Engineer: The antibody covers a mixed surface of helices, strands and loops on a SnoaL-like domain-containing protein from an Actinomycetes bacterium.

The target sequence is: MMAHMKPIETAKRYIELFNARKFTEMGELFAEDSLWESPSDTPATRGRDAIIDRYSAMAETITDMQMTDARFYELDNVVIVEMQTSNPDGPVGRVVDVFDIDNEGRISRMTGYAGPPRLS

The starting Fv is: VH: EVQLVQSGAEVKKPGESLKISCKGSGYRFRHHLIGWVRQMPGKGLEWMGVIDLPFSQTRYSPSFQGQVTISADKSISTAYLQWSSLKASDTAMYYCARAQLTGLYEPDYYYLDVWGKGTTVTVSS VL: QSVLTQPPSASGTPGQRVTISCSGSSSNIGGSYVYWYQQLPGTAPKLFIYRNSRRPSGVPDRFSGSKSGTSASLAISGLRSEDEADYYCAANDVSLRVFVFGTGTKVTVL

Computed backbone of the complex, before any changes:
């Protein structure tokens, strides 16, 4: 069973599956009753199936985006990942994802933040 | 093929109510956004607002807030634009358009990629 | 209310290059992608340029878009009679949280 993956390994797997557009498989990283949040006025998404549906909808609209240059920070059951979003024309934004990992090694809550591209 | 089919032309009198429709096909309607655009006779395009169909949430242009209602029925893949009391100044062409997001976690960043043919609304005494 | 400013008209003879400017601000063109729409007489607008410079399938490569700072430009190379239409730029305005259209440019083929 994939139970007891380290929190950081779950976050790395999430990024791999997102970039591969394997959203059903990515959904298995989430707890059944998990919470997915994004900035501002958008209501939170609750539940694994709803989260998969949300990512599937995003893929229909954001077909060429990749998460790149990830930097990970882990403390206990929390992982923070800072990364770029890129398309073939280059960087388009920055994303910070905060993962709360439960005792089963699954994402119980994920909060995503977006900002401007990294300046390097 | 992605299509948006709008309801037919309307001729109304001031004070009457009206609800016009926009039916999407050829894609997963409930996964996208639908925007509404007004074009008064001989004038340019004016953004009226948008509905985020996954969450059934609407955002309105300040110029149209409180003047119209944007809604949808996901079970029949249809969005609506509605007035409770029409004015002569509402005489215009009304387009619906599908919106595509351009950013992760950024629901206010989109563009209108597929347009309906429009519904002409004429309001006169 | 926020608007993107375009010249009201532009013209050229067949084969010429026509450019249409679109002027905005740091909260719209400066902070988001620029889009261009063609509206032929009596028809709905059609997306011609997205993400500043990309063309959807079916749009001729003689149409090109660019952006610099708070301004954008649409260029039509090898102007043809079928290009006679109204052209609108558009962008999101990040401060007002609205989608804004330009004032529109009528292109005439002489």
């Amino acid at each position: 069973m994939m139970a007891h993956m380290k929190p950081i390994e779950t976050a790395k797997r999430y990024i791999e599956l997102f970039n591969a557009r394997k959203f059903t498989e990515m959904g298995e990283l989430f707890a059944e009753d998990s919470l997915w949040e994004s900035p501002s006025d958008t209501p939170a998404t609750r539940g694994r199936d709803a989260i998969i549906d949300r990512y599937s909808a995003m893929a229909e609209t954001i077909t060429d985006m990749q998460m790149t240059d990830a930097r990970f920070y882990e403390l206990d059951n929390v992982v923070i990942v800072e990364m770029q979003t890129s398309n073939p024309d280059g960087p388009v934004g920055r994303v910070v994802d905060v993962f709360d990992i439960d005792n089963e090694g699954r994402i119980s809550r994920m909060t995503g933040y977006a900002g401007p591209p990294r300046l390097s | 093929e992605v299509q948006l089919v709008q309801s037919g032309a309307e001729v109304k009198k001031p004070g009457e109510s009206l609800k016009i429709s926009c039916k999407g096909s050829g894609y997963r309607f409930r996964h996208h956004l639908i925007g509404w655009v007004r074009q008064m006779p001989g004038k340019g395009l004016e953004w009226m607002g948008v509905i985020d169909l996954p969450f059934s949430q609407t955002r309105y242009s300040p110029s149209f807030q409180g003047q119209v209602t944007i809604s949808a029925d996901k079970s029949i893949s249809t969005a609506y634009l509605q007035w409770s009391s029409l004015k002569a100044s509402d005489t215009a062409m009304y387009y619906c358009a599908r919106a595509q997001l351009t950013g992760l976690y950024e629901p206010d960043y989109y563009y209108l990629d597929v347009w309906g043919k429009g519904t002409t609304v004429t309001v006169s005494s | 209310q926020s608007v993107l400013t375009q010249p009201p008209s532009a013209s050229g003879t067949p084969g010429q290059r026509v450019t249409i400017s679109c002027s905005g601000s740091s909260s719209n063109i400066g902070g988001s992608y620029v889009y261009w729409y063609q509206q032929l007489p009596g028809t709905a607008p059609k997306l011609f340029i997205y993400r500043n410079s990309r063309r959807p399938s079916g749009v001729p490569d003689r149409f090109s878009g660019s952006k610099s700072g708070t301004s954008a430009s649409l260029a039509i190379s090898g102007l043809r009679s079928e290009d006679e239409a109204d052209y609108y730029c558009a962008a999101n305005d990040v401060s007002l949280r609205v989608f804004v259209f330009g004032t529109g440019t009528k292109v005439t083929v002489l």

How do they meet?

Analyst: Heavy-chain CDR1 lies against a helix bearing Asp53 and Glu60, CDR2 meets Thr42 and Pro43, and CDR3 reaches the strands around Trp36 and Asp97. Light-chain arginines pair with loop aspartates. Binder residues carry H: or L:, target residues have no prefix, and numbering is sequential along each chain. All structures and binding effects here are model predictions, untested by experiment.

Engineer: What does H:P54Y/H:Q100K do?

Analyst: Predicted affinity increases greatly, and this variant becomes the parent sequence. H:Pro54 has no stable contact, whereas the larger tyrosine lies against Asp53, Arg54 and Ala57, hydrogen bonding to Asp53 and the Arg54 backbone. H:Lys100 meets Thr61, as the glutamine does. Fuller coverage of the helix is a plausible cause, but the mutations' effects cannot be separated.

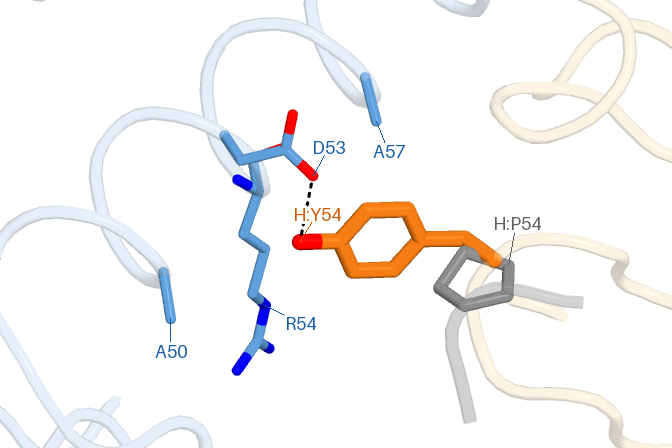
H:P54Y beside Asp53, Arg54 and Ala57, with the old side chain gray, the new one orange and target residues blue. The close-ups each come from a single predicted structure, whose polar contacts are dashed; the text follows the consensus of the predictions, so the two can differ.

Engineer: And H:L104I/L:Y33R?

Analyst: Predicted affinity is about unchanged, so the parent sequence stays. H:Ile104 keeps Met58 and trades Thr85 for the hydrophobic Phe18 and Met65. L:Arg33 gives up the tyrosine's Asn87 hydrogen bond and Leu119 contact, but bonds to the Val92 backbone. Gains and losses may cancel.

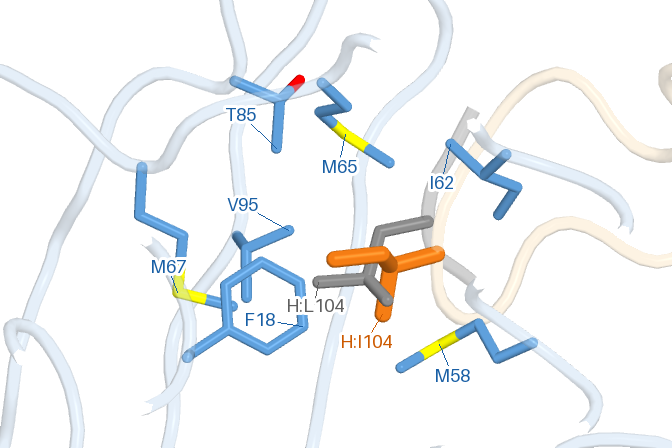
H:L104I among Phe18, Met58, Met65 and Thr85.

Engineer: How does H:H32Y/H:Y109D fare?

Analyst: It is predicted to bind worse and is dropped. H:Tyr32 keeps Thr61 and adds Glu60, but H:Asp109 loses the tyrosine's contacts with Pro117 and Leu119. A short, charged side chain probably suits that nonpolar patch poorly.

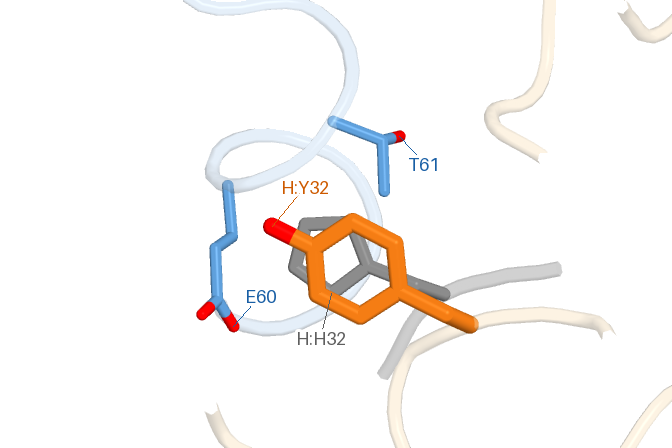
H:H32Y beside Glu60 and Thr61.

Engineer: What about H:R30N/H:F55D?

Analyst: Predicted affinity decreases sharply, and neither mutation is kept. In the parent sequence, H:Arg30 forms a salt bridge with Asp53, and H:Phe55 rests against Thr42, Pro43 and Arg54. The variant cannot be placed reliably, so its contacts are unknown. Making the binder more negative near an acidic surface may be the problem.

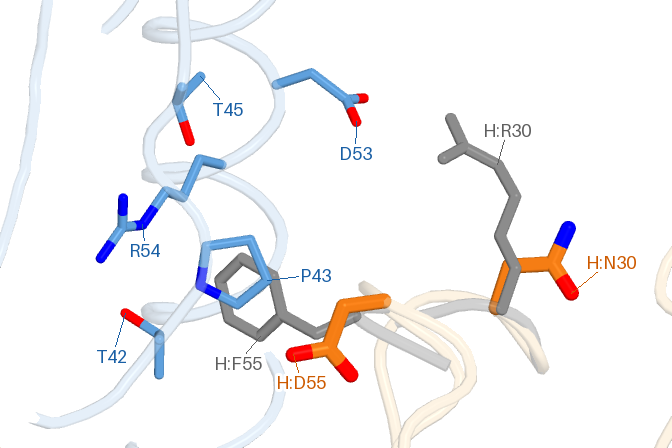
H:R30N/H:F55D overlaid on the parent's pose, near Thr42, Pro43, Asp53 and Arg54.

Engineer: And H:F55P/H:L104I?

Analyst: This variant is predicted to bind far worse and is discarded, again without a trustworthy placement. Proline removes the aromatic ring that covers Pro43 and restricts the backbone. Since H:L104I also appears in a neutral pair, suspicion falls on the proline, though only by inference.

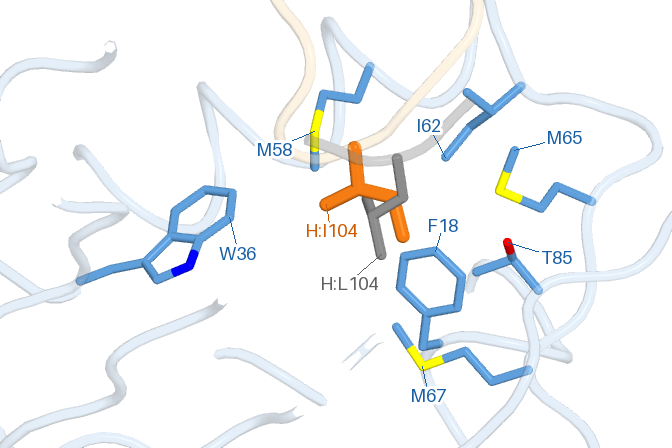
H:L104I amid Phe18, Trp36, Met58 and Met65.

Engineer: What happens with H:P107E/L:G31K?

Analyst: Predicted affinity decreases, so the parent sequence stands. Neither proline nor glutamate at H:107 holds a lasting contact here, and L:Gly31 only grazes Leu119, with the lysine finding no partner. Nearby, H:Glu106 loses Ala114, and H:Tyr109 loses Pro117 and Leu119. The proline may help shape this loop.

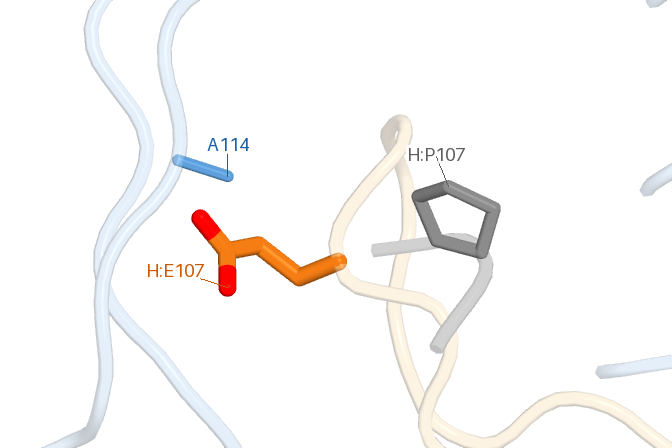
H:P107E near Ala114, with the parent overlaid on the variant's pose.

Engineer: How about H:H31V/H:F55R?

Analyst: It is predicted to bind better and becomes the parent sequence. H:Val31 still touches Ala57 and Glu60, without the histidine's hydrogen bond. H:Arg55 keeps Pro43 and gains a salt bridge with Asp41, though it sits close to the similarly charged Arg54. That bridge may contribute, as may new hydrogen bonds from H:Gln57 and H:Lys100 to the target backbone.

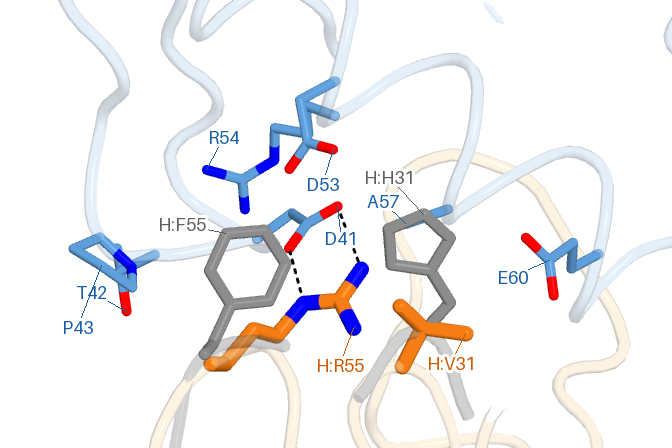
H:H31V/H:F55R with Asp41, Pro43, Arg54, Ala57 and Glu60.

Engineer: What does H:Q57S/H:G103M do?

Analyst: Predicted affinity increases, and both mutations join the parent sequence. H:Ser57 loses the glutamine's hydrogen bond to the Thr42 backbone. However, where H:Gly103 merely brushes Ile62 and Met65, methionine reaches Val92, Pro117 and Leu119. Covering that hydrophobic patch plausibly outweighs the loss, although the light chain also gains polar contacts.

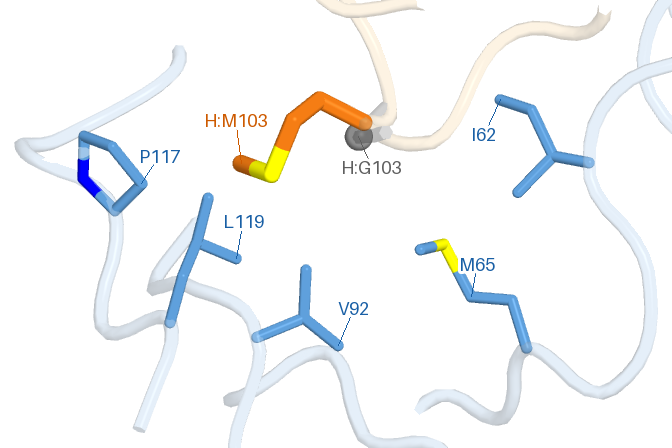
H:G103M with Ile62, Met65, Val92, Pro117 and Leu119.

Engineer: And H:R28E/H:T102S?

Analyst: There is a large decrease in predicted affinity, so the pair is dropped. H:Arg28 forms salt bridges with Asp53 and Glu60; glutamate loses them and probably faces repulsion. H:102 makes only marginal contact as either residue, but neighboring H:Met103 comes away from its hydrophobic patch.

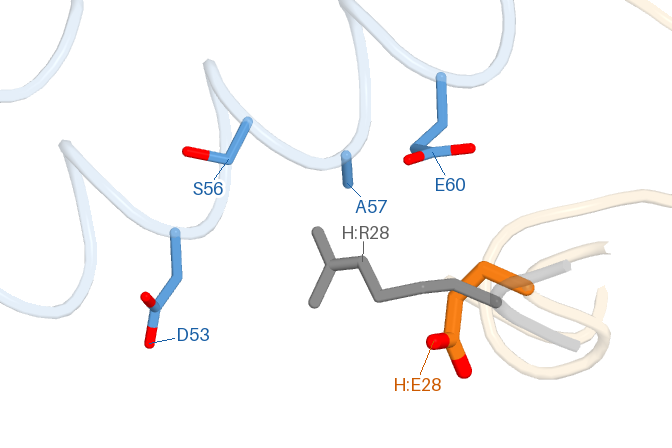
H:R28E near Asp53, Ser56, Ala57 and Glu60.

Engineer: How does H:H32R/L:R51T fare?

Analyst: It is predicted to bind much worse and is not kept. H:Arg32 retains Thr61 and adds a hydrogen bond to the Glu60 backbone. Short, neutral L:Thr51 loses the arginine's salt bridges with Asp64 and Asp89 and its contact with Asn87, which seems the likelier cause.

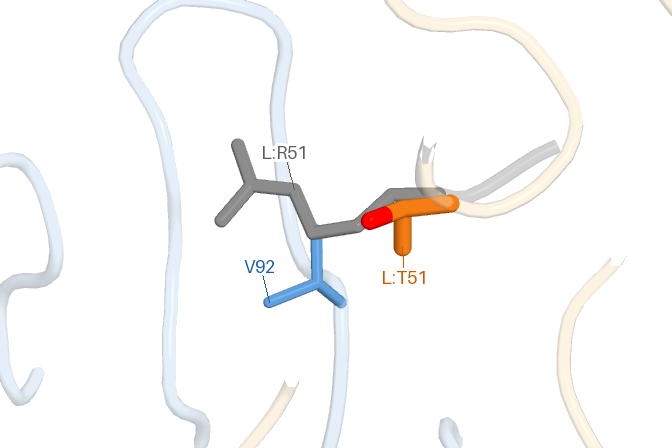
L:R51T near Val92, with the parent overlaid on the variant's pose.

Engineer: What about H:L101N/H:P107G?

Analyst: Predicted affinity decreases steeply, leaving the parent sequence in place. H:Leu101 sits against Thr61 and Ile62 and shares a backbone hydrogen bond with Thr61, while the polar asparagine scarcely reaches either. H:Pro107 now rests on Asp41, which glycine only skims. Lost hydrophobic contact and added flexibility may together unsettle CDR3.

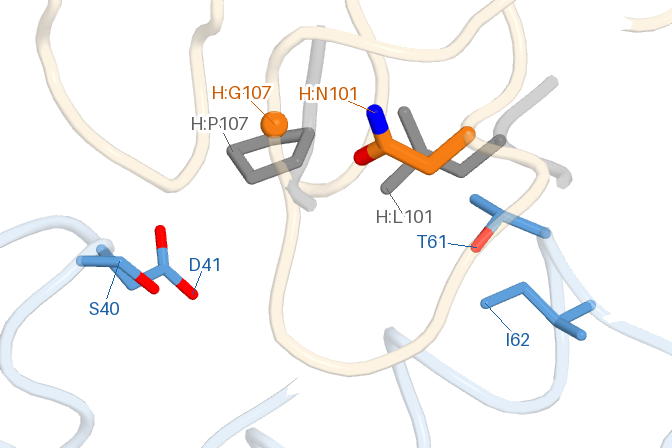
H:L101N/H:P107G with Ser40, Asp41, Thr61 and Ile62.

Engineer: And H:Y105I/L:N52P?

Analyst: The variant is predicted to bind far worse and is set aside. H:Tyr105 fits against Trp36, Ser38, Val95 and Gly112 through Ala114, and hydrogen bonds to Asp97. Isoleucine, lacking both ring and hydroxyl, keeps only Ala114. L:Pro52 loses just faint contacts with Leu119 and Ser120, so removing the tyrosine probably matters more.

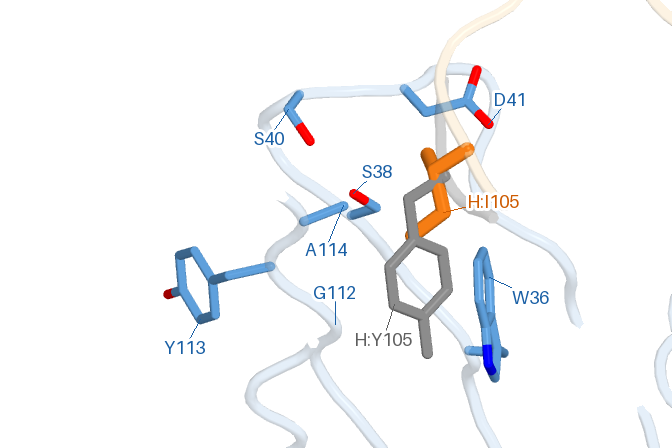
H:Y105I among Trp36, Ser38, Gly112, Tyr113 and Ala114.

Engineer: What happens with H:R55P/H:Y109H?

Analyst: Predicted affinity decreases greatly, and neither mutation carries forward. H:Pro55 touches Thr42 and Pro43 but cannot replace the salt bridge to Asp41. The smaller H:His109 loses Pro117 and Leu119. Either could be responsible, as both echo earlier losing variants.

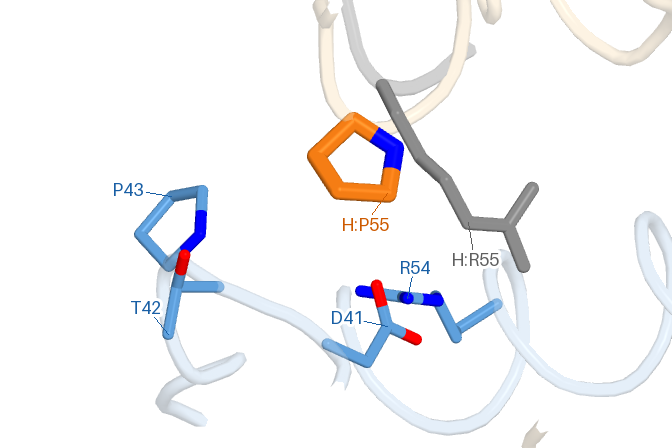
H:R55P beside Asp41, Thr42, Pro43 and Arg54.

Engineer: How about H:V31I/L:Y33L?

Analyst: It is predicted to bind worse, so the parent sequence stays. H:Ile31 meets Ala57 and Glu60 as valine does. L:Leu33 loses the Asn87 hydrogen bond and Leu119 contact, and unlike the earlier arginine gains nothing in exchange. That may explain the result, along with H:Met103 leaving Val92 and Pro117.

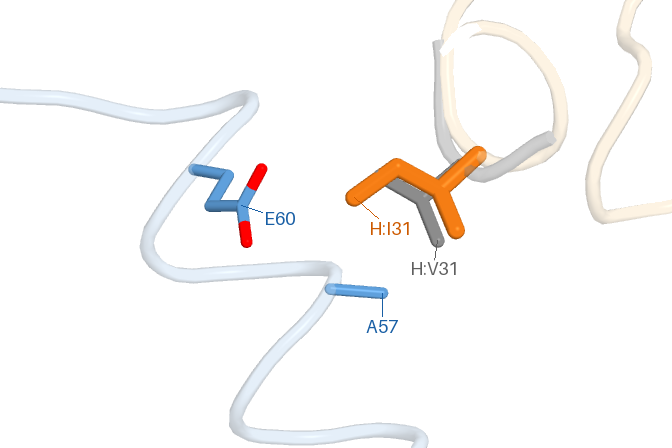
H:V31I beside Ala57 and Glu60.

Engineer: Which design comes out best overall?

Analyst: The one carrying H:H31V/H:P54Y/H:F55R/H:Q57S/H:Q100K/H:G103M. It is predicted to bind far better than the start, and its interface is modelled with confidence.

Its sequence is: VH: EVQLVQSGAEVKKPGESLKISCKGSGYRFRVHLIGWVRQMPGKGLEWMGVIDLYRSSTRYSPSFQGQVTISADKSISTAYLQWSSLKASDTAMYYCARAKLTMLYEPDYYYLDVWGKGTTVTVSS VL: QSVLTQPPSASGTPGQRVTISCSGSSSNIGGSYVYWYQQLPGTAPKLFIYRNSRRPSGVPDRFSGSKSGTSASLAISGLRSEDEADYYCAANDVSLRVFVFGTGTKVTVL

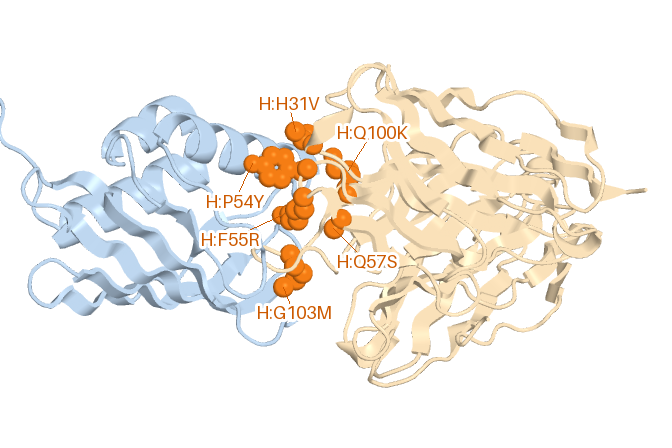
The final complex, with the target pale blue, the binder pale orange and side chains that differ from the start as orange spheres.

Engineer: What does this target want from a binder?

Analyst: Because the mutations come in pairs, preferences at single positions are inferences. The predictions favor a heavy-chain CDR3 rich in hydrophobic and aromatic side chains: H:Tyr105 against the strands and Asp97, H:Leu101 on Thr61 and Ile62, leucine or isoleucine at H:104 by Met58, and H:Met103 and H:Tyr109 over Pro117 and Leu119. H:Pro107 may hold the loop's shape.

Around that core, they favor arginines facing the target's acids: H:Arg28 at Asp53 and Glu60, H:Arg55 at Asp41, and L:Arg51 at Asp64 and Asp89. They also favor tyrosine at H:54 against the helix and a hydrogen-bonding side chain at L:33. They disfavor acidic residues at H:28 or H:55, proline at H:55, losing the charge at L:51, and smaller or more polar replacements at H:101, H:105 and H:109.